Student: A tryptophan sits in a loop of our target, a Fic family protein from Azospirillum, amid prolines and acidic residues. How does a nanobody fit such a site?

Target sequence: MGEAKRRKMAEQKDSVAPDVSGLAGDVSNHSPWADDSENWEPEKHPDYNYLMPLRCAAIEARLLAASDADKRAFLADTRPVHAELYDGLTPLGRAEYAGTYRGTANSSIEHYWPAINLVINGSEQPPVVTAHPLEVDGKMNAYAAKISTLQTGRDKNTTYAAIVARWLEFNQIHPYANGNGHISRLMVTVMGALTGHPLANTWTIHPSPLTDDAKLALANSNTREGLLSLARFILAHSL

Starting nanobody: EVQLVESGGGLVQAGGSLRLSCVASGIDVKYYALAWYRQPPGNERDWVATIIGRKLYYADSVKGRFTVSRDNAKNTLYLQMNSLEPEDTATYYCWDYYNKIWGQGTLVTVSS

This is the structural model for those sequences.
Amino acid sequence: MGEAKRRKMAEQKDSVAPDVSGLAGDVSNHSPWADDSENWEPEKHPDYNYLMPLRCAAIEARLLAASDADKRAFLADTRPVHAELYDGLTPLGRAEYAGTYRGTANSSIEHYWPAINLVINGSEQPPVVTAHPLEVDGKMNAYAAKISTLQTGRDKNTTYAAIVARWLEFNQIHPYANGNGHISRLMVTVMGALTGHPLANTWTIHPSPLTDDAKLALANSNTREGLLSLARFILAHSL
Amino acid sequence: EVQLVESGGGLVQAGGSLRLSCVASGIDVKYYALAWYRQPPGNERDWVATIIGRKLYYADSVKGRFTVSRDNAKNTLYLQMNSLEPEDTATYYCWDYYNKIWGQGTLVTVSS
């Protein structure tokens, strides 16, 4: 835990009235988008670089030591782990950003819609738009059912193809306002252990082990080429 | 039923300005991810700009010259185009990422 820097979080305020110039006509200064909900960047919190490596290591060790039933429970509902991982790293007055799916009714992230920014060789690309907030709960319920079908006792290549498919789907849904990368990498680690095909120590939760090509493939892999690229990448990190 | 209707296209001299409108029905523009695309004559559609909440994304070719905005009360997405060049000549389309719906397009012609 960062020393006094958690106390500074209590004094940190979301920007509540940023200038939304460029809007035409009669536009309210209190648009729900102007209040902070779109721009949670936990990596800018002063305690992030101290807390994240420690929490990722502790959570990973606990999940790896857990029973198969507890491993499967985590894979079916990652929200308690997301809450633990990002506790105290949320904006002031926004504690529920940790451990709550975006799109949750009557939450401060009900309308939160992140996009994945892509810059390739210094050139801006169209952003990858994630699931609509209204779809997140339903898609995560369906995803939990797909997680329950993860089979053990299969060969390494078949297993990692199944893991990659589930990793890709989670990231396409993108159920949290932030932290989807850390959670999805924890899920890959746990799926590897559960299926008897663990990942090597080069597969880290923090920092991310992803190359630029792997990030692109994960963000935009509706193609067979993208899926194969991800499979090759994760196999390179397998035992 | 979701519909997007573009307007504001026309003929403009190089260096001029034009504002395009995209009136939406069946969605609430303040809660939707929306984009502008353009199709130059005889070419494929090219991405121009995207708005998601407060975040604005622009293609390199238009950055600094074009501004995306919306008016929530009118349920309308705008594209303000300044310092227009002949290469900006295209049919401009509004795009809804969620419903995967295009508008009919509005033609912009930039003359030298």

Tutor: The structures here are modeled, so every effect on binding is a prediction, not a measurement. Numbering runs sequentially along each chain. The binder's Ala33 and Ile52 meet that tryptophan, target Trp113, while its framework Trp47 lies along target Glu124 to Pro127. Every mutation is made in the best binder so far, which we call the template.

Student: The first trial is Ile52→Gln in CDR2, where isoleucine rests against target Trp113 and Ala115. What happens?

Tutor: Predicted affinity decreases. Glutamine still touches target Trp113 and hydrogen-bonds to its backbone and that of Pro114, but the binder shifts and its Tyr32 leaves target His132. The bonds may not repay the lost hydrophobic packing in this pose.

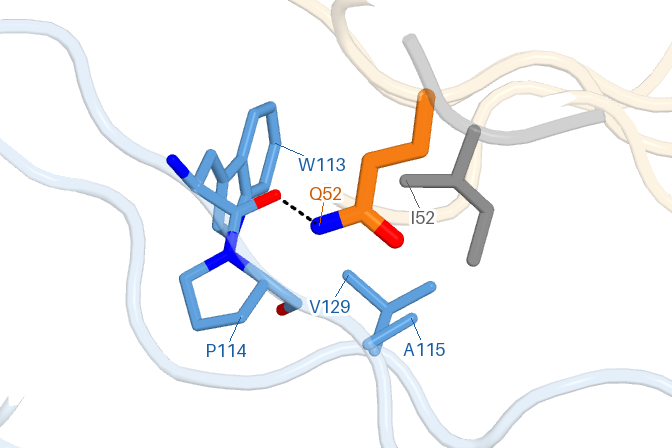
Ile52→Gln beside target Trp113, Pro114 and Ala115, with the old side chain gray, the new one orange and target residues blue. The close-ups each come from a single predicted structure, whose polar contacts are dashed; the discussion ignores those that don't recur across predictions.

Student: What about Tyr31→Ser in CDR1, with Gly53→Asn and Arg54→Ser in CDR2? The tyrosine touches target His111, the arginine target Glu38, and the glycine nothing consistently.

Tutor: Predicted affinity stays about level. Binder Ser31 hydrogen-bonds to the target's Ser31 and Trp33, the asparagine only grazes the surface, and position 54 has no stable partner. Gains and losses probably cancel.

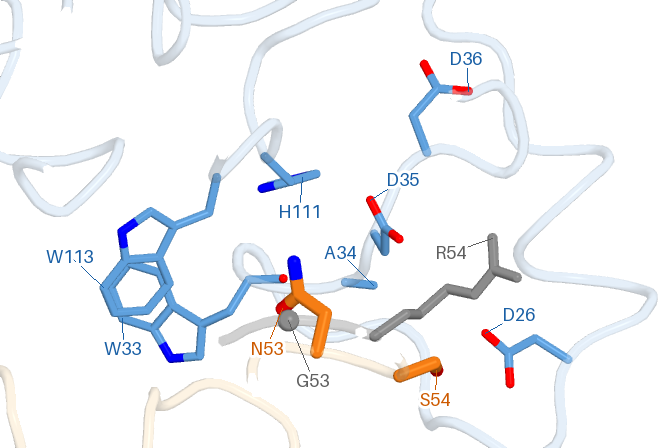
Arg54→Ser and Gly53→Asn near target Trp33, His111 and Trp113.

Student: And Gly53→Ala with Arg54→Gly, at those same CDR2 positions?

Tutor: Little change in affinity is expected. The alanine reaches target Trp113, perhaps offsetting the arginine's lost contact with target Glu38.

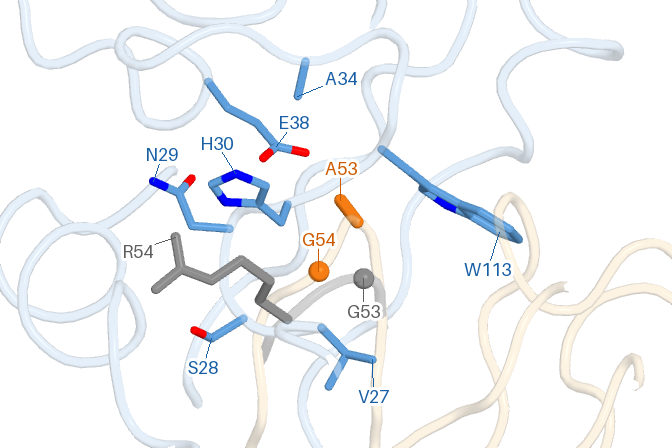
Arg54→Gly and Gly53→Ala near target Ser28, Glu38 and Trp113.

Student: What does Tyr31→Phe do to the ring lying against target His111?

Tutor: It leaves predicted affinity much the same. Phenylalanine keeps that contact, suggesting the hydroxyl contributes little.

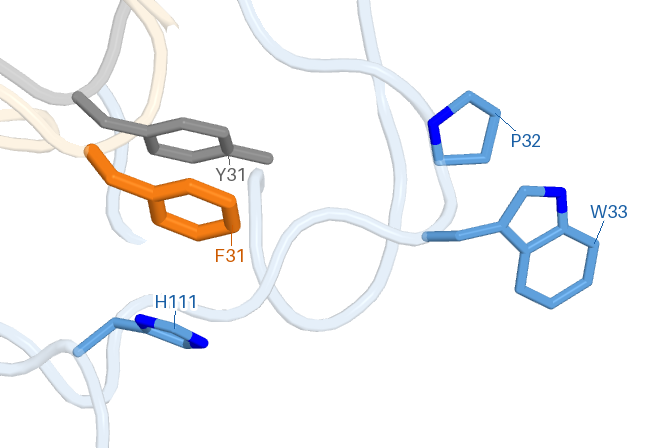
Tyr31→Phe beside target Pro32, Trp33 and His111.

Student: Next come Ile52→Arg and, in CDR3, Tyr97→Arg. The isoleucine contacts target Trp113 and Ala115, the tyrosine target Val129.

Tutor: This pair is expected to reduce affinity sharply. No reliable binding arrangement emerges. Long, charged side chains plausibly suit this hydrophobic patch poorly, though neither mutation can be blamed alone.

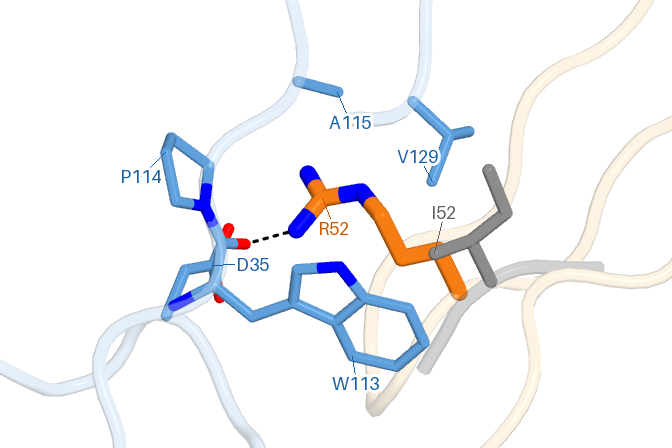
Ile52→Arg with target Trp113, Ala115 and Val129.

Student: How does Arg54→Asn fare, replacing the side chain at target Glu38?

Tutor: Predicted affinity hardly moves. Asparagine merely brushes target Ser31 and Trp33, so the arginine's contact seems dispensable.

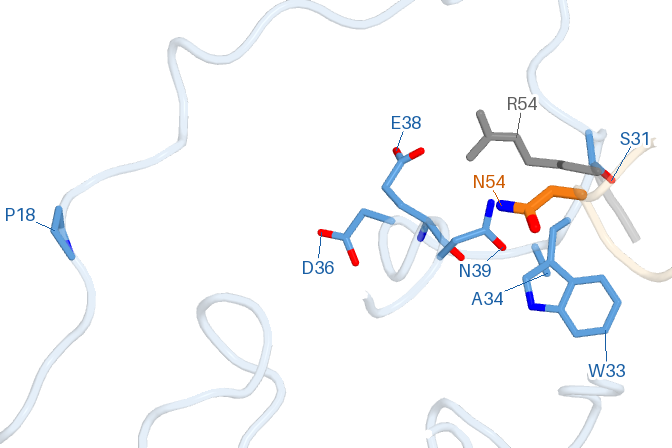
Arg54→Asn near target Ser31, Trp33 and Glu38.

Student: Take Tyr32→Ile, Ile52→Ala and Tyr57→Ile together. The first position touches target His132, the second Trp113 and Ala115, and the third, in CDR2, target Ala115, Asn117 and Pro127.

Tutor: There is a large decrease in predicted affinity, and the binder cannot be placed with confidence. Shrinking all three side chains may remove too much packing.

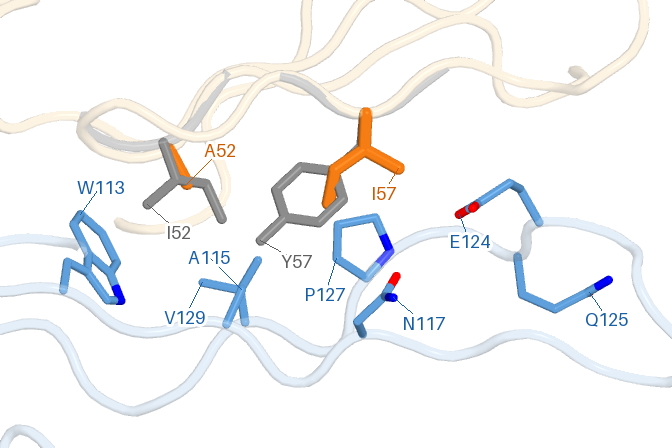
Tyr57→Ile and Ile52→Ala, laid onto the template's pose, with target Trp113, Ala115, Asn117 and Pro127.

Student: What if Tyr57→Ile comes with Thr50→Met instead? Both old CDR2 residues lean on target Pro127.

Tutor: Again predicted affinity decreases steeply, with no dependable pose. Methionine might crowd the proline, or branched isoleucine might fit badly. Both trials containing Tyr57→Ile fare poorly, but neither isolates it.

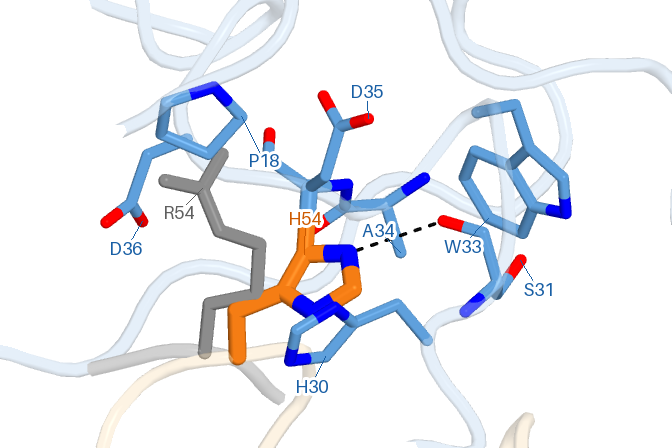
Arg54→His near target Trp33, Asp35 and Asp36.

Student: And Lys55→Ser with Tyr57→Pro? In CDR2, the lysine skims target Asn39, while the tyrosine covers target Ala115, Asn117 and Pro127.

Tutor: Affinity is expected to stay similar.

Student: Before we go into that, can we put these in sequence? Arg54→His, replacing the arginine at target Glu38, comes just before the Thr50→Met and Tyr57→Ile pair.

Tutor: Arg54→His leaves predicted affinity about unchanged, with only glancing contacts to target Asp35 and Asp36, so that position appears tolerant. The Thr50→Met and Tyr57→Ile pair is therefore also judged against the starting nanobody, which remains the template.

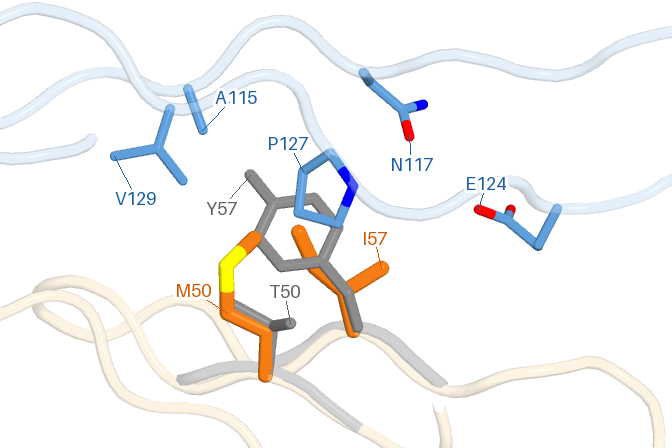
Tyr57→Ile and Thr50→Met, laid onto the template's pose, with target Ala115, Asn117 and Pro127.

Student: Then what lies behind the result for Lys55→Ser with Tyr57→Pro?

Tutor: The serine has no lasting contact, but proline keeps hold of target Pro127. The binder shifts, and its Arg54 forms a salt bridge with target Asp36, possibly compensating. An aromatic ring at position 57 is evidently not essential.

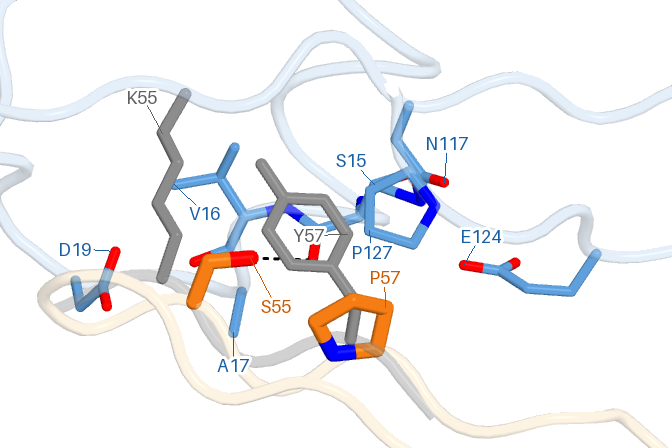
Lys55→Ser and Tyr57→Pro with target Asn117, Glu124 and Pro127.

Student: What of Tyr58→Ile, at a CDR2 position that just reaches target Glu124?

Tutor: No real change in affinity is predicted. Isoleucine makes the same faint contact, so this side chain is probably peripheral.

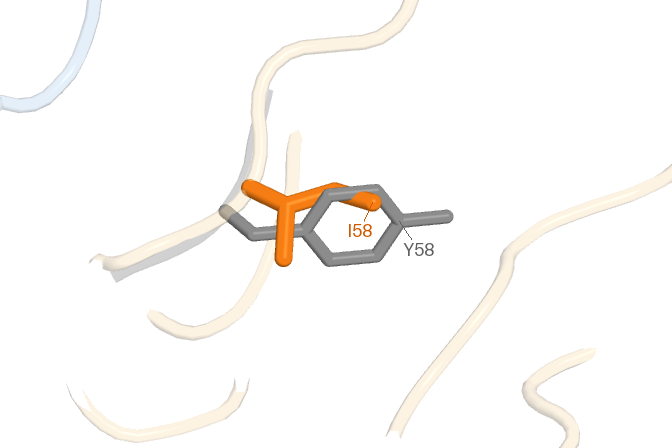
Tyr58→Ile, with no target residue close enough to be drawn.

Student: And Tyr97→Ile, where the tyrosine sits against target Val129?

Tutor: That is expected to enhance affinity, and it becomes the template. Isoleucine keeps the valine contact, while a shift brings binder Tyr98 onto target Trp113 and Ala131. A smaller hydrophobic side chain likely lets CDR3 settle more snugly.

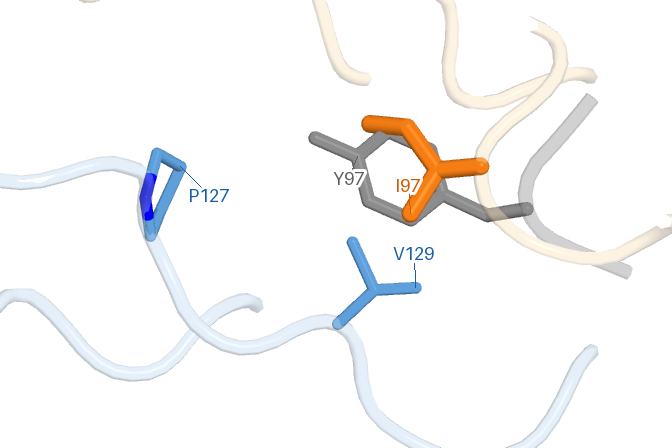
Tyr97→Ile beside target Pro127 and Val129.

Student: Now Ile52→Gln is paired with Tyr98→Arg. In this template the isoleucine touches target Trp113, and the tyrosine touches target Trp113, Ala131 and His132 and hydrogen-bonds to Glu135.

Tutor: Predicted affinity increases, and both mutations join the template. Glutamine hydrogen-bonds to target Asn117 and the backbone of Ala115, and arginine lies against target Trp113. The binder moves off target His132, and its residues 31 and 33 form backbone-to-backbone hydrogen bonds with Trp113. Since Ile52→Gln alone is unfavorable in the starting binder, its value probably depends on Ile97, Arg98 or both permitting this pose.

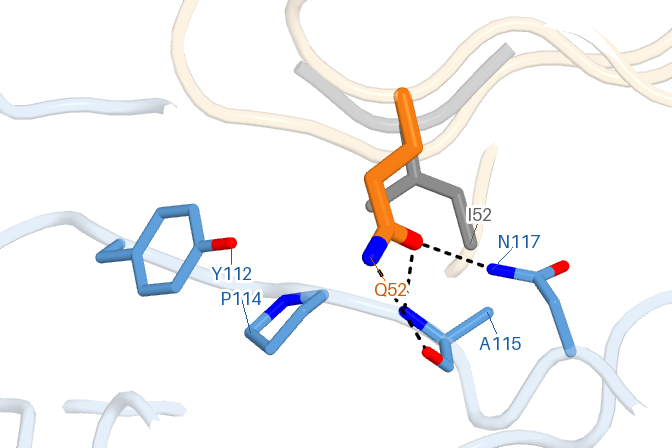
Ile52→Gln, with the old binder laid onto the new pose, beside target Pro114, Ala115 and Asn117.

Student: What about Tyr31→Asn, Tyr32→His and Arg54→Lys? The tyrosine rings now meet target His111 and Trp113 respectively, and the arginine contacts target Asn39 and forms a salt bridge with Asp35.

Tutor: Together they are expected to enhance affinity, so all three carry forward. Positions 31 and 32 keep their partners. Lysine retains a backbone bond to target Asn39 and rests on Asp36, and binder Trp95 gains target Val129. Smaller CDR1 residues may ease the fit, but the contacts offer no clear explanation.

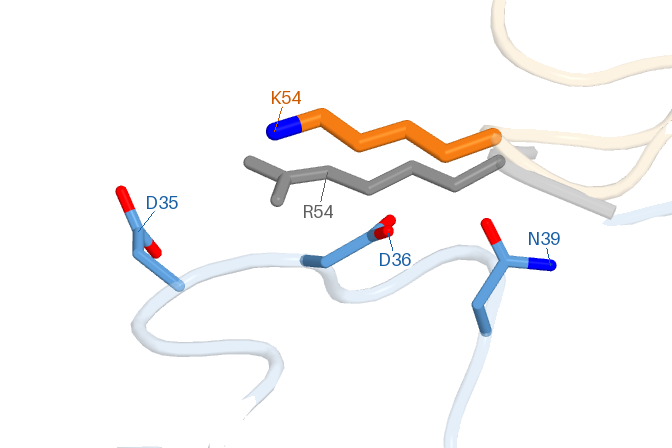
Arg54→Lys beside target Asp35, Asp36 and Asn39.

Student: Then Gln52→Val, Lys54→Arg and Arg98→Tyr? The glutamine bonds to target Asn39, Ala115 and Asn117, the lysine meets Asp36 and Asn39, and the arginine Trp113.

Tutor: Predicted affinity decreases greatly. The binder adopts a different pose, with valine on target Trp113 and Ala115, arginine at target Glu38, and tyrosine back at target His132 and Glu135. Losing glutamine's hydrogen bonds is a plausible cause, though the mutations cannot be separated.

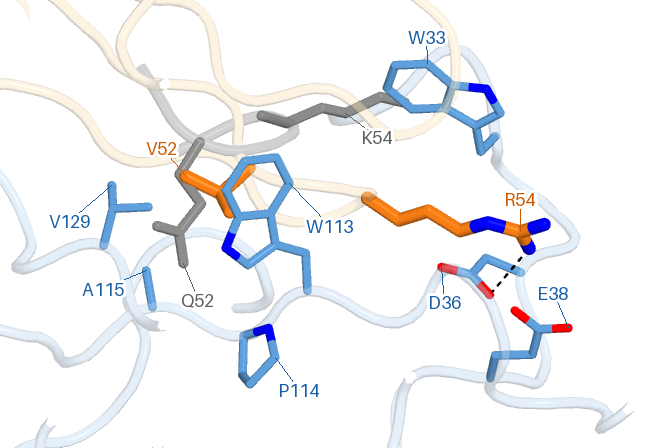
Gln52→Val and Lys54→Arg with target Glu38, Trp113 and Ala115.

Student: And Asn31→Leu? The asparagine touches target His111, and its backbone bonds to that of Trp113.

Tutor: Expected affinity holds roughly steady, so the template stands. Leucine keeps both contacts and adds target Tyr112. The backbone bond may matter more here than the side chain.

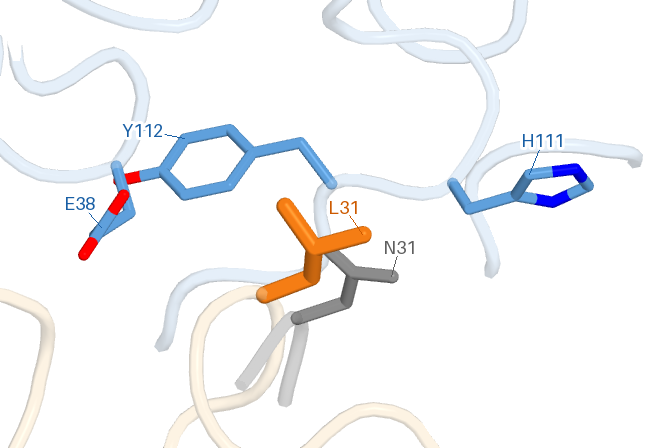
Asn31→Leu near target Glu38, His111 and Tyr112.

Student: Which design comes out best?

Tutor: The one carrying Tyr31→Asn, Tyr32→His, Ile52→Gln, Arg54→Lys, Tyr97→Ile and Tyr98→Arg. Its interface is modeled confidently, and its predicted affinity is far above the starting binder's.

Its sequence is: EVQLVESGGGLVQAGGSLRLSCVASGIDVKNHALAWYRQPPGNERDWVATIQGKKLYYADSVKGRFTVSRDNAKNTLYLQMNSLEPEDTATYYCWDIRNKIWGQGTLVTVSS

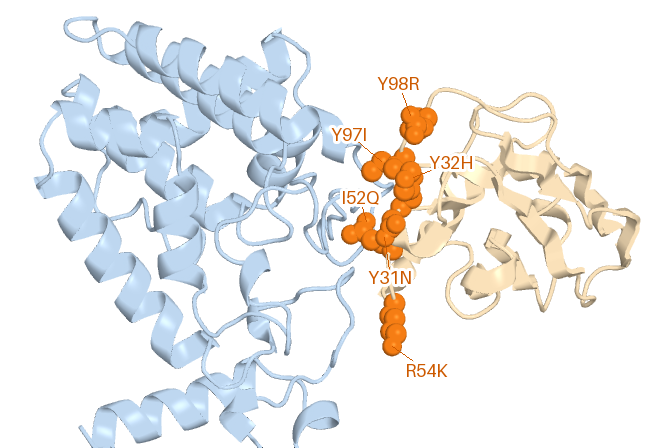
The whole final complex, with the target pale blue, the binder pale orange and side chains that differ from the start as orange spheres.

Student: So what does this target want from a binder?

Tutor: The predictions favor a grip on the target's Trp113 loop: backbone hydrogen bonds from binder positions 31 and 33, with His32 and Arg98 against the tryptophan. They favor a compact hydrophobic residue at 97 against target Val129 and, in that setting, glutamine at 52 bonding to target Ala115 and Asn117. Around this core, binder Trp47 covers target Glu124 to Pro127, while binder Lys55 and Lys63 pair with target Glu41 and Glu124.

Binder positions 31 and 54 tolerate variety. The combinations to avoid are arginines at both 52 and 97, smaller residues at 32, 52 and 57 together, methionine at 50 with isoleucine at 57, and valine at 52 with arginine at 54 and tyrosine at 98.